Biochemist: The target is a polyhydroxyalkanoic acid system protein from Hyphomicrobiales, and the binder is a small designed protein.
Target sequence: MAETVTVNVPNKHTKLEARRRIEDGFGTVQEQIAGKGVQVDQMWSGDRLDFKAGAMGQNITGHLIVRDDDIHIEVDLPWILAKLSGGIKEKLTKGTQLLLDKK
Starting binder sequence: DEDEEKTEYFIAVFLFLAYLAQYLNGGNAQEVYDRLKEKGKDNEELLKFADEFFEEFEEIEEEQ

Predicted starting complex, target first:
């Protein structure tokens, strides 16, 4: 049983520019995490990015959709972590807003 | 600079998620905290994440 954290972050860029910024951010995430016993995997399908964070065994998964007016993000949390969902929602929102606010 | 800090915040969010997954794979709250502190010793936002979520982890484990 799981809880889905859902956020929508306003997007003031074109879809193409927003996608480029998010793709660059996830590339940096993968680079910074590599070789540390954990990983973040990503796969784009059009404007949808599926991601998976963790190690061998269980992972935390989610997806992100780049839209004209916002960035839609869902993270699937196992119920044992459900109490963390509010904090994760807040950090995802802020992190994504900051990434889109880069020059 | 500001753009580097913005990217570091984004990275910290996903590092945190990755270490939560390690918890699910048989880790414990102290192990997650230790990993976050080790990775974040040059990154104040990640250190702050570690401290904030460690307190929530302790509350979760105490309620079990």
């Amino acid at each position: 049983m799981a809880e889905t954290v859902t956020v929508n972050v306003p997007n003031k860029h074109t879809k193409l520019e927003a996608r480029r910024r998010i793709e660059d951010g996830f590339g940096t995430v993968q680079e910074q995490i590599a070789g540390k016993g954990v990983q973040v995997d990503q796969m784009w399908s059009g404007d949808r990015l599926d991601f998976k964070a963790g190690a061998m065994g269980q992972n935390i998964t989610g997806h992100l959709i780049v839209r004209d007016d916002d960035i839609h993000i869902e993270v699937d949390l196992p119920w044992i972590l459900a109490k963390l969902s509010g904090g994760i929602k807040e950090k995802l929102t802020k992190g994504t807003q900051l990434l889109l606010d880069k020059k | 600079d500001e753009d580097e800090e913005k990217t570091e915040y984004f990275i910290a969010v996903f590092l945190f998620l990755a270490y939560l997954a390690q918890y699910l794979n048989g880790g414990n709250a102290q192990e997650v905290y230790d990993r976050l502190k080790e990775k974040g010793k040059d990154n104040e936002e990640l250190l702050k994440f570690a401290d904030e979520f460690f307190e929530e982890f302790e509350e979760i484990e105490e309620e079990q």
Both the structures and the verdicts on binding are computed, by scoring interfaces that a model generated, and nothing has been measured. The first candidate carries two mutations in the binder's helix 1, V13Y and A18I. V13 lies against the target's K91 and L92, and A18 against its V38. How do they affect the way the binder recognises the target?

Structural biologist: Recognition is predicted to suffer badly, so the parent sequence stays as it is. The model can't place either new side chain with confidence, so there are no new contacts to describe. Both replacements are much bulkier than the originals, and crowding is a plausible cause, but the pair can't tell us which one does the harm.

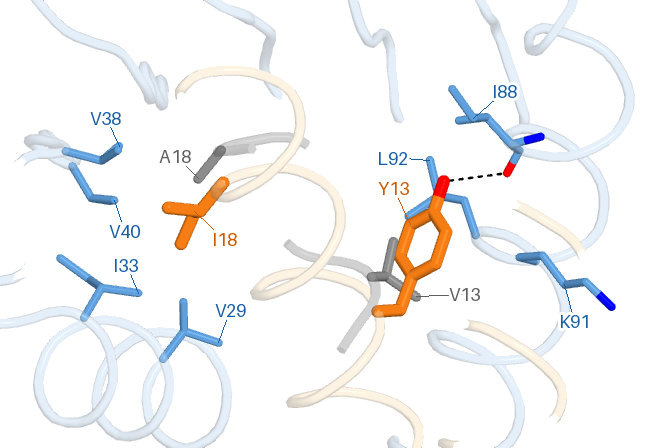
V13Y and A18I near the target's V38, I88, K91 and L92, with old side chains in gray, new ones in orange and target residues in blue. Each close-up shows one of several predicted models, with close polar atoms joined by dashes; a bond that most other predictions lack is treated as absent in the text.

Biochemist: Next is Y9F, also in helix 1. Y9 touches the target's K91, K94, G95 and L98. After this mutation, is binding to the target going down?

Structural biologist: Yes, it is predicted to go down, and Y9 stays. F9 still touches the same four target residues, so the contacts don't explain the loss. What disappears is the tyrosine's hydroxyl, which suggests that a polar tip is useful beside those lysines.

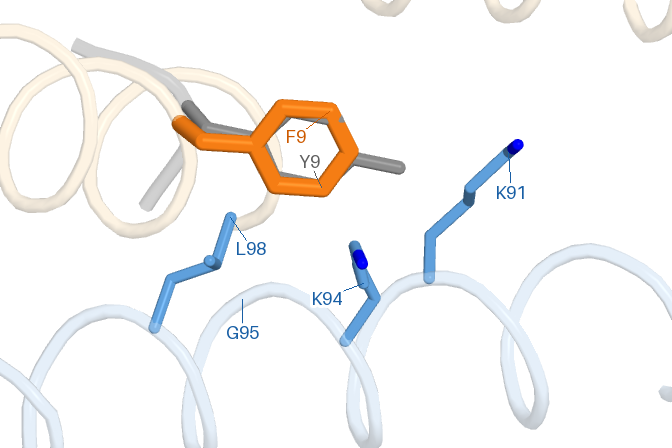
Y9F beside the target's K91, K94, G95 and L98.

Biochemist: How does I11R look for binding? I11 is a greasy residue in helix 1, resting on the target's T28, V29 and Q32.

Structural biologist: Promising: binding is predicted to improve, and R11 joins the parent sequence. The arginine side chain hydrogen-bonds to the backbone of the target's D24 and G25 while still lying against G25 and V29. A long, charged side chain can probably satisfy exposed backbone there in a way isoleucine can't. Nearby, the binder's E56 also gains a salt bridge with the target's K83.

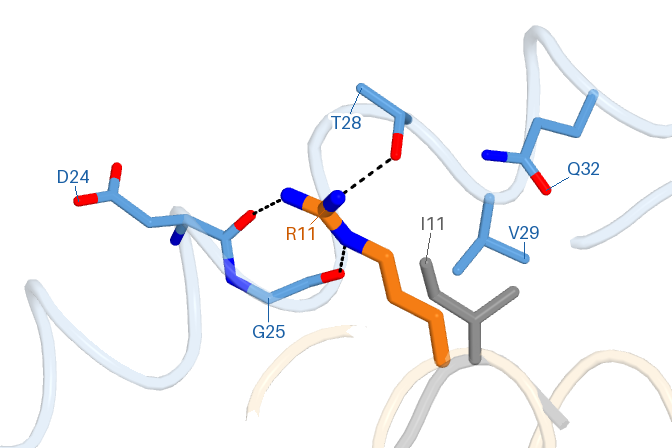
I11R near the target's D24, G25, T28, V29 and Q32.

Biochemist: Back to position 9, now with R11 in place. Y9 currently touches the target's K94, G95 and L98. Would Y9N disrupt binding?

Structural biologist: Yes, the model expects binding to be disrupted, so the tyrosine is kept. N9 reaches only L98, and the binder's E45 loses its salt bridge with the target's K94. Asparagine is small and has no aromatic ring, so it probably can't cover this patch.

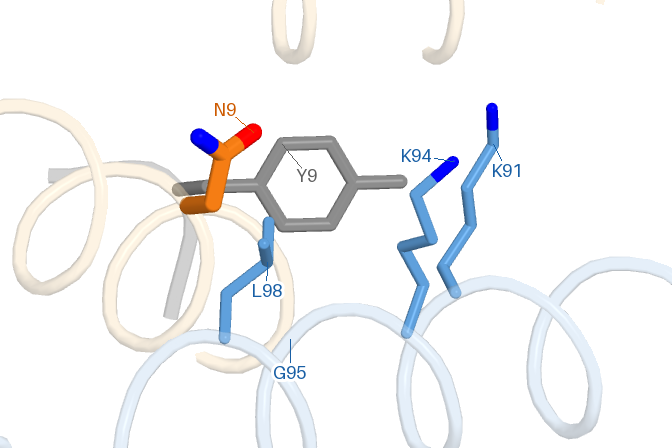
Y9N beside the target's K91, K94, G95 and L98.

Biochemist: At the far end of helix 1, N25 lies against the target's Q58 and its side chain hydrogen-bonds to that residue's backbone. What does N25Y do to recognition?

Structural biologist: Recognition is predicted to suffer, and N25 remains. Y25 still touches Q58 but makes no hydrogen bond, and the neighbouring L24 loses its own backbone hydrogen bond to Q58. The larger ring seems a poor exchange for asparagine's polar group here.

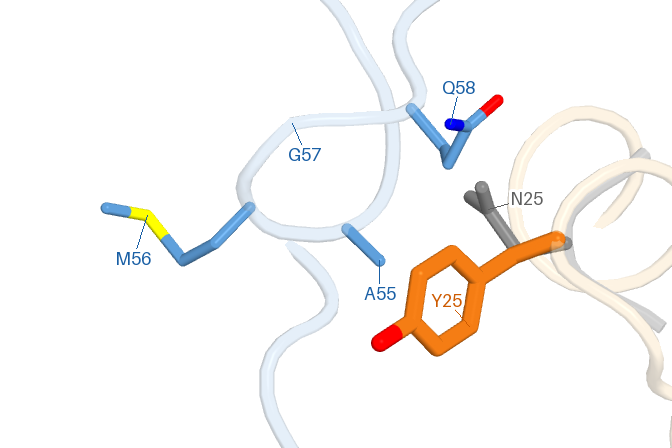
N25Y near the target's A55, M56, G57 and Q58.

Biochemist: The next candidate pairs L24I with F49E. L24, in helix 1, touches the target's Q58, I60, P78 and L81, and its backbone hydrogen-bonds to Q58. F49, in helix 3, sits on the target's L84, G87 and I88. Does binding go down?

Structural biologist: Yes, and the predicted drop is large, so neither mutation is kept. The new side chains have no trustworthy placement. Putting a charged glutamate where a phenylalanine met mostly nonpolar residues is a likely problem, but L24I was never separated from it, so the blame can't be assigned.

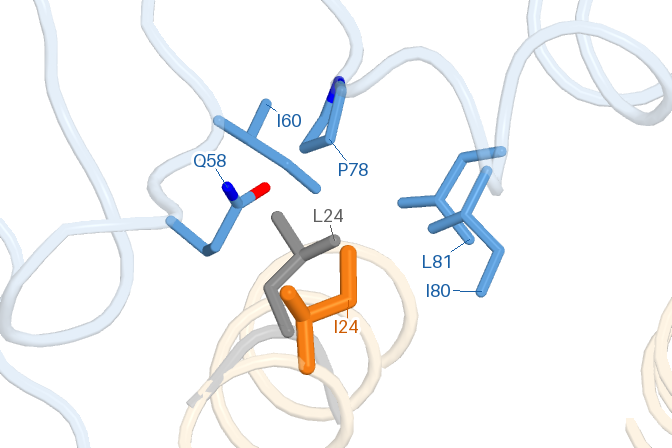
L24I near the target's Q58, I60, P78, I80 and L81.

Biochemist: How does A21D look? A21 is a small residue in helix 1 that touches the target's I60.

Structural biologist: Poor; binding is predicted to deteriorate sharply, and A21 stays. The model gives no reliable pose for D21. As the only mutation, it does carry the blame, and a likely reason is that a negative charge is costly to bury against a greasy isoleucine.

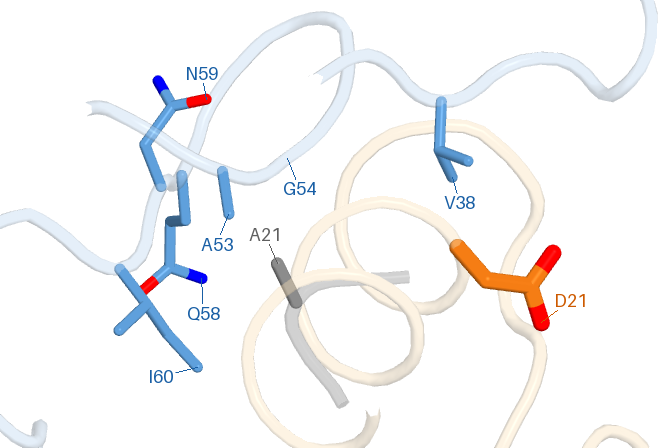
A21D near the target's V38, A53, G54, Q58, N59 and I60, with the variant laid onto the earlier design's pose.

Biochemist: Position 13 again, this time alone. V13 lies against the target's K91 and L92. Would V13W disrupt binding?

Structural biologist: Yes, severely, according to the prediction, and V13 is retained. W13 touches I88 and K91 but gives up L92, and the binder's L17 loses its contact with I88. The bulky ring has probably displaced its neighbour, which fits the earlier failure of the pair containing V13Y.

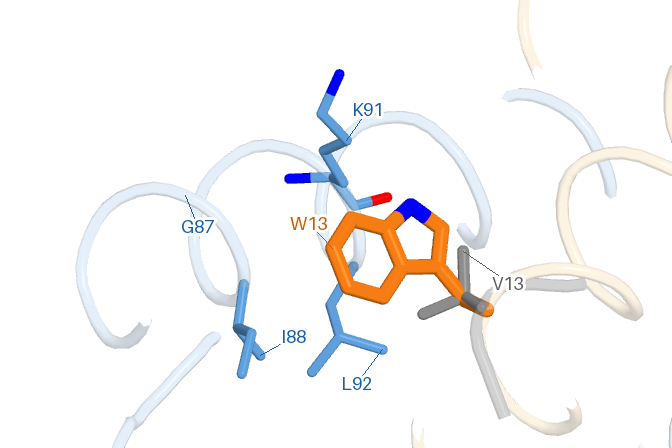
V13W near the target's G87, I88, K91 and L92.

Biochemist: Now R11K together with L15P, both in helix 1. R11 hydrogen-bonds to the backbone of the target's D24 and G25 and lies against G25 and V29, while L15 touches V29 and I33. What happens to recognition?

Structural biologist: It is predicted to suffer greatly, and both original residues stay. K11 loses the backbone hydrogen bonds and rests on T28 and Q32 instead. P15 keeps its two contacts, yet proline generally disfavours the middle of a helix, so either mutation could be responsible.

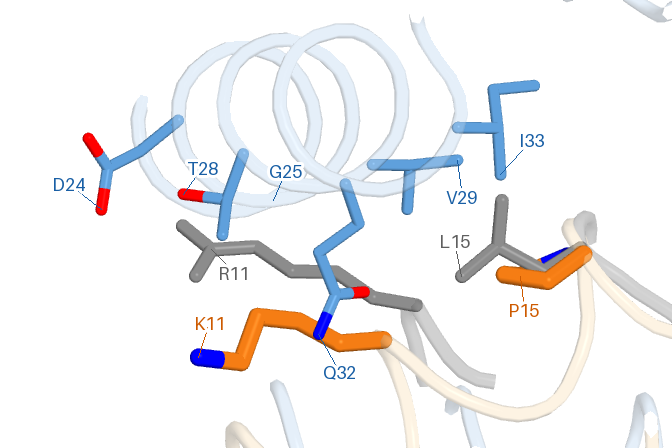
R11K and L15P near the target's D24, G25, T28, V29, Q32 and I33.

Biochemist: The next candidate has D3W and A21V. D3, near the start of helix 1, touches the target's K102 and hydrogen-bonds to the backbone of K103. A21 touches I60. Is binding going down?

Structural biologist: Yes, it is predicted to go down, and the parent sequence is unchanged. W3 moves to the target's R21 and L99, leaving both lysines. V21 gains contacts with V38, A53, G54 and N59, so more contact doesn't rescue this candidate. Losing an acid beside lysines may matter, but the two effects aren't separated.

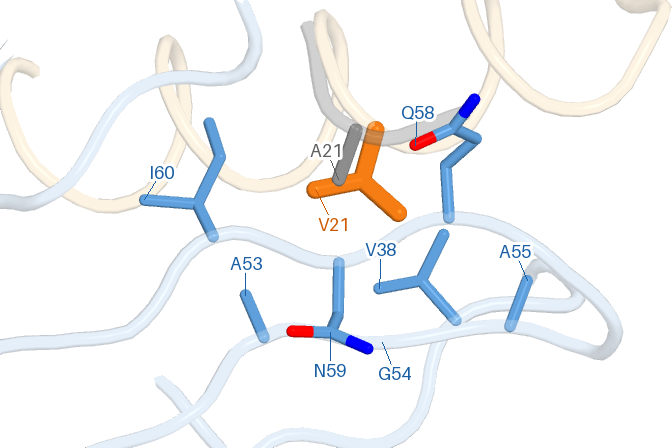
A21V near the target's V38, A53, G54, A55, Q58, N59 and I60.

Biochemist: How does L15I look for binding? L15 touches the target's V29 and I33.

Structural biologist: Promising: binding is predicted to improve, and I15 is carried forward. It keeps V29 and I33 and adds Q32, while the binder's E8 gains a hydrogen bond to that same Q32. The two side chains are equally greasy and equal in size, so the branched shape of isoleucine probably suits this spot better.

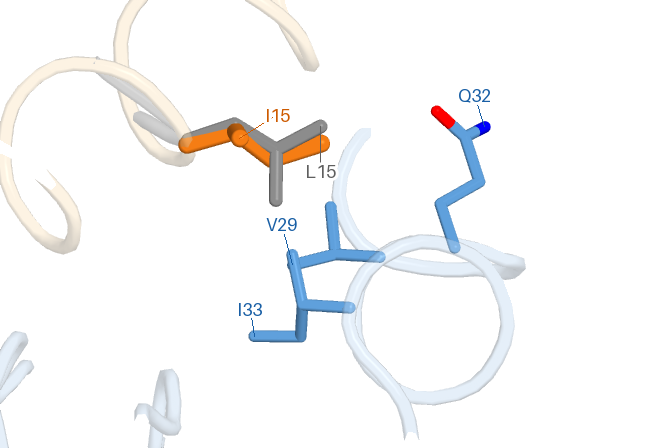
L15I beside the target's V29, Q32 and I33.

Biochemist: F14, in the middle of helix 1, sits on the target's F26, F51 and L92. Would F14L disrupt binding?

Structural biologist: Yes, the model predicts weaker binding, and F14 stays. L14 touches F26 and V29 but no longer reaches F51 or L92. The likely reason is that leucine lacks the broad aromatic ring that spans this greasy patch.

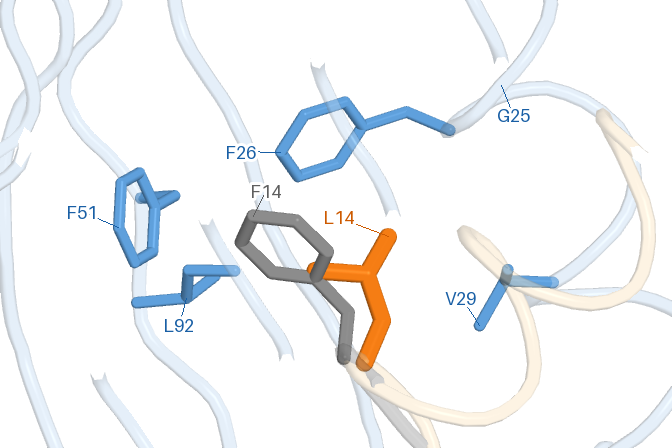
F14L near the target's G25, F26, V29, F51 and L92.

Biochemist: Now A21N with F57N. A21 touches the target's G54 and I60. F57, in helix 3, sits on I80, L81 and L84. How is recognition affected?

Structural biologist: It is predicted to suffer greatly, so neither asparagine is kept. N21 touches A53, N59 and I60 and even hydrogen-bonds to the backbone of Q58. N57, however, leaves its three greasy partners for K83. Exchanging an aromatic for a polar residue there is a plausible cause, though the share due to N21 is unknown.

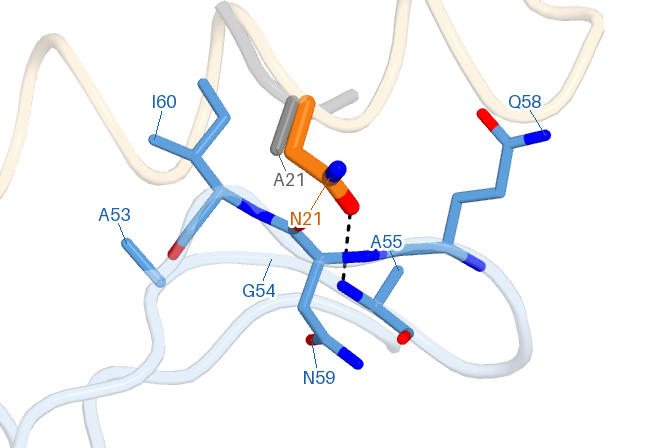
A21N near the target's A53, G54, A55, Q58, N59 and I60.

Biochemist: T7L and E8D come together next, near the start of helix 1. T7 touches the target's L99 and hydrogen-bonds to K102, and E8 hydrogen-bonds to Q32. Does binding drop?

Structural biologist: Yes, a drop is predicted, and the parent sequence keeps T7 and E8. L7 makes only faint contact with G25 and L99, and D8 holds nothing steadily. Both polar links are gone, which probably hurts, but this pair can't show which counts more.

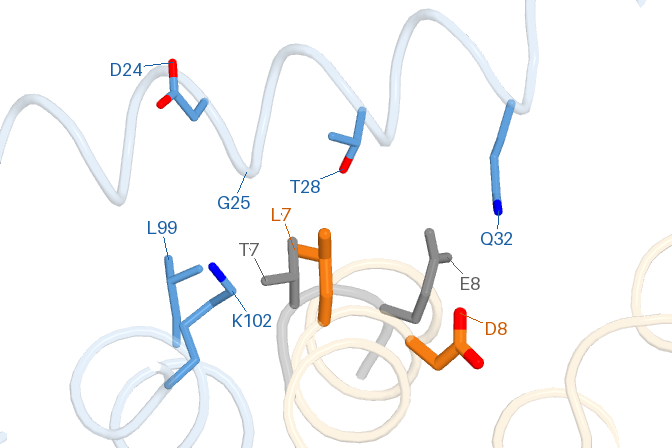
T7L and E8D near the target's D24, G25, T28, Q32, L99 and K102.

Biochemist: How does D1S with N25A look? D1 sits in the loop before helix 1 and has no steady contact with the target. N25 touches G57 and Q58, and its side chain hydrogen-bonds to the backbone of Q58.

Structural biologist: Promising: binding is predicted to improve, and both mutations enter the parent sequence. S1 still touches nothing. A25 rests on A55 and Q58, although the hydrogen bonds from residue 25 and from the backbone of L24 are both lost. A small nonpolar residue may simply suit A55, but the contacts don't clearly explain the gain, and D1S could contribute.

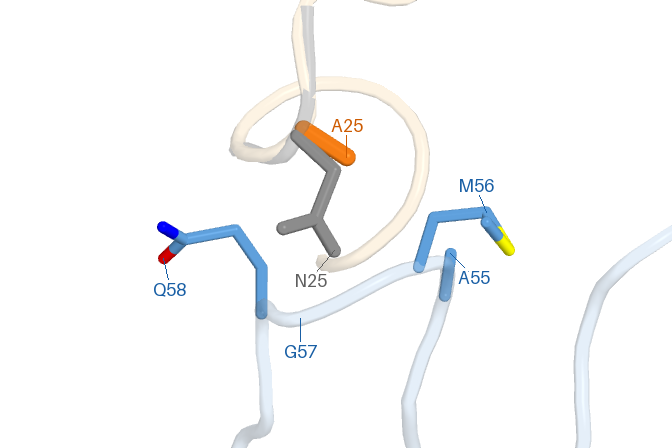
N25A near the target's A55, M56, G57 and Q58.

Biochemist: In this new parent sequence, E8 still hydrogen-bonds to the target's Q32. Would E8D on its own disrupt binding?

Structural biologist: Yes, disruption is predicted, and E8 remains. D8 has no steady partner on the target, and the binder's E56 also loses its salt bridge with K83. Aspartate carries the same charge on a shorter side chain, so reach is the likely issue.

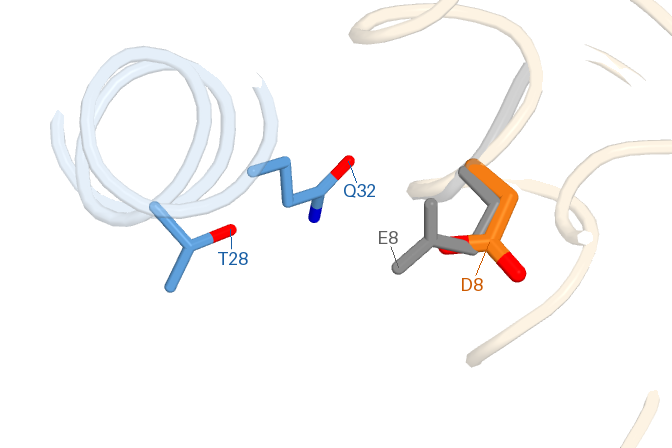
E8D near the target's T28 and Q32.

Biochemist: F14L returns, now with D42E. F14 touches the target's F26, F51 and L92, and D42 is a loop residue with no steady target contact. What does this do to recognition?

Structural biologist: Recognition is predicted to suffer badly, and both residues are left as they were. L14 keeps only F26, while E42 touches nothing, as D42 did. This agrees with the earlier loss from F14L alone and again suggests that the aromatic ring is needed, though any effect of D42E is unresolved.

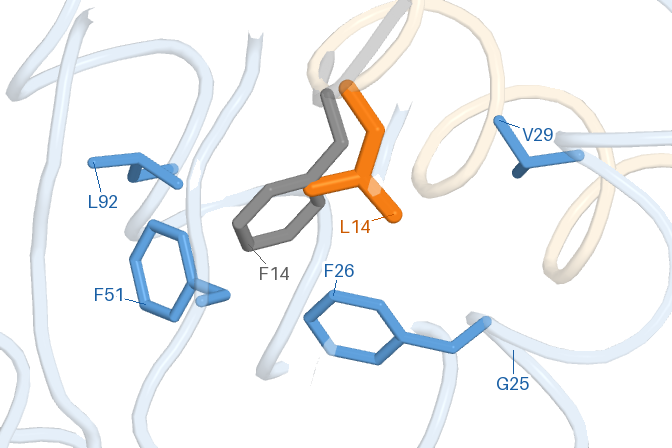
F14L near the target's G25, F26, V29, F51 and L92.

Biochemist: T7L and E8D are also tried again as a pair, in the current parent sequence. T7 touches L99 and hydrogen-bonds to K102, and E8 hydrogen-bonds to Q32. Is binding going down?

Structural biologist: Yes, and by a large margin in this prediction, so the parent sequence stands. L7 has no steady contact. D8 forms a salt bridge with K102, but the binder's D3 and K6 lose contacts with K103 and K102. The new charge pair apparently doesn't repay the lost polar network.

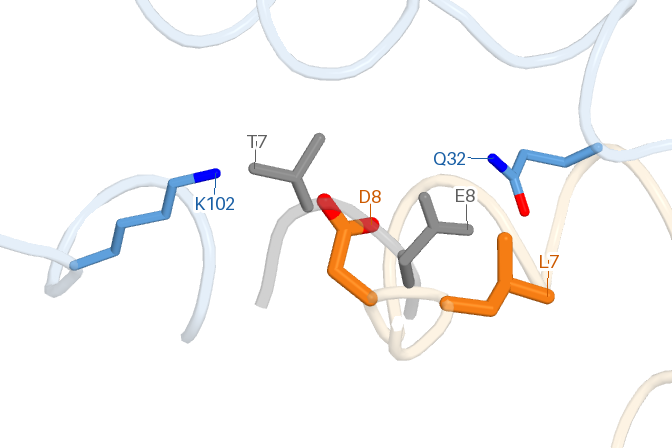
T7L and E8D near the target's Q32 and K102, with the old binder laid onto the new pose.

Biochemist: That leaves T7L by itself. T7 has the same contacts with L99 and K102. How does it look for binding?

Structural biologist: Poor; binding is predicted to deteriorate, and T7 is kept. L7 only grazes D24, G25 and L99, and the hydrogen bond to K102 is gone. E8 loses its link to Q32 as well. A greasy side chain probably can't replace threonine's polar group beside that lysine.

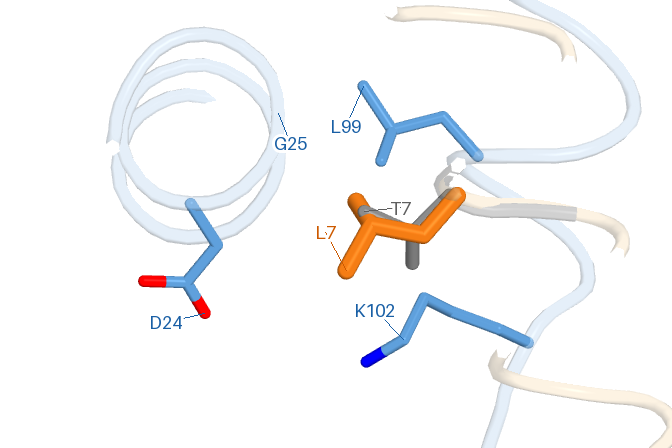
T7L near the target's D24, G25, L99 and K102.

Biochemist: Which sequence is best overall, then?

Structural biologist: The parent sequence as it now stands, carrying D1S, I11R, L15I and N25A. It is predicted to bind far better than the starting design.
Final binder sequence: SEDEEKTEYFRAVFIFLAYLAQYLAGGNAQEVYDRLKEKGKDNEELLKFADEFFEEFEEIEEEQ

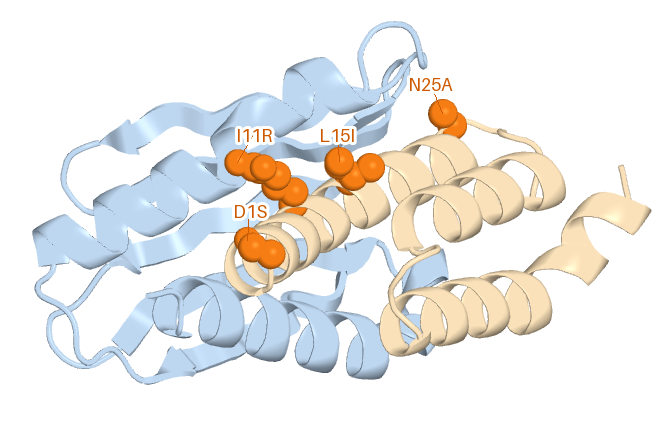
The whole final complex, with the target in pale blue, the binder in pale orange and the side chains that differ from the start as orange spheres.

Biochemist: What does this target want from a binder?

Structural biologist: The predictions favor a helix 1 that changes character along its length. Near its start, they favor polar side chains of the right reach: T7 for the target's K102 and E8 for Q32. D3 also meets K102 and K103, though its replacement was tested only alongside A21V. R11 suits the exposed backbone at D24 and G25, and the pair containing R11K gives no reason to swap it for lysine.

Biochemist: And the greasy part?

Structural biologist: F14 should stay aromatic to cover F26, F51 and L92, and Y9 should keep both its ring and its hydroxyl near K94 and L98. Position 15 favors isoleucine against V29 and I33. Position 13 favors a small residue such as valine, since tryptophan alone is predicted to be very harmful. At position 21, alanine is the safe choice beside G54 and I60: aspartate fails by itself, while valine and asparagine fail only in company. At position 25, tyrosine is disfavored and alanine looks good, with the caveat that it arrived with D1S.

Biochemist: What about helix 3?

Structural biologist: F49 and F57 cover greasy target residues around L84, and the candidates that replace them with polar residues do badly, but always with a second mutation present. E45 and E56 pair with the target's K94 and K83, so keeping those acids is sensible, though neither was tested directly. Above all, the predictions advise against burying charge near I60, forcing bulk in at position 13, or trading a well-placed polar contact for grease near K102.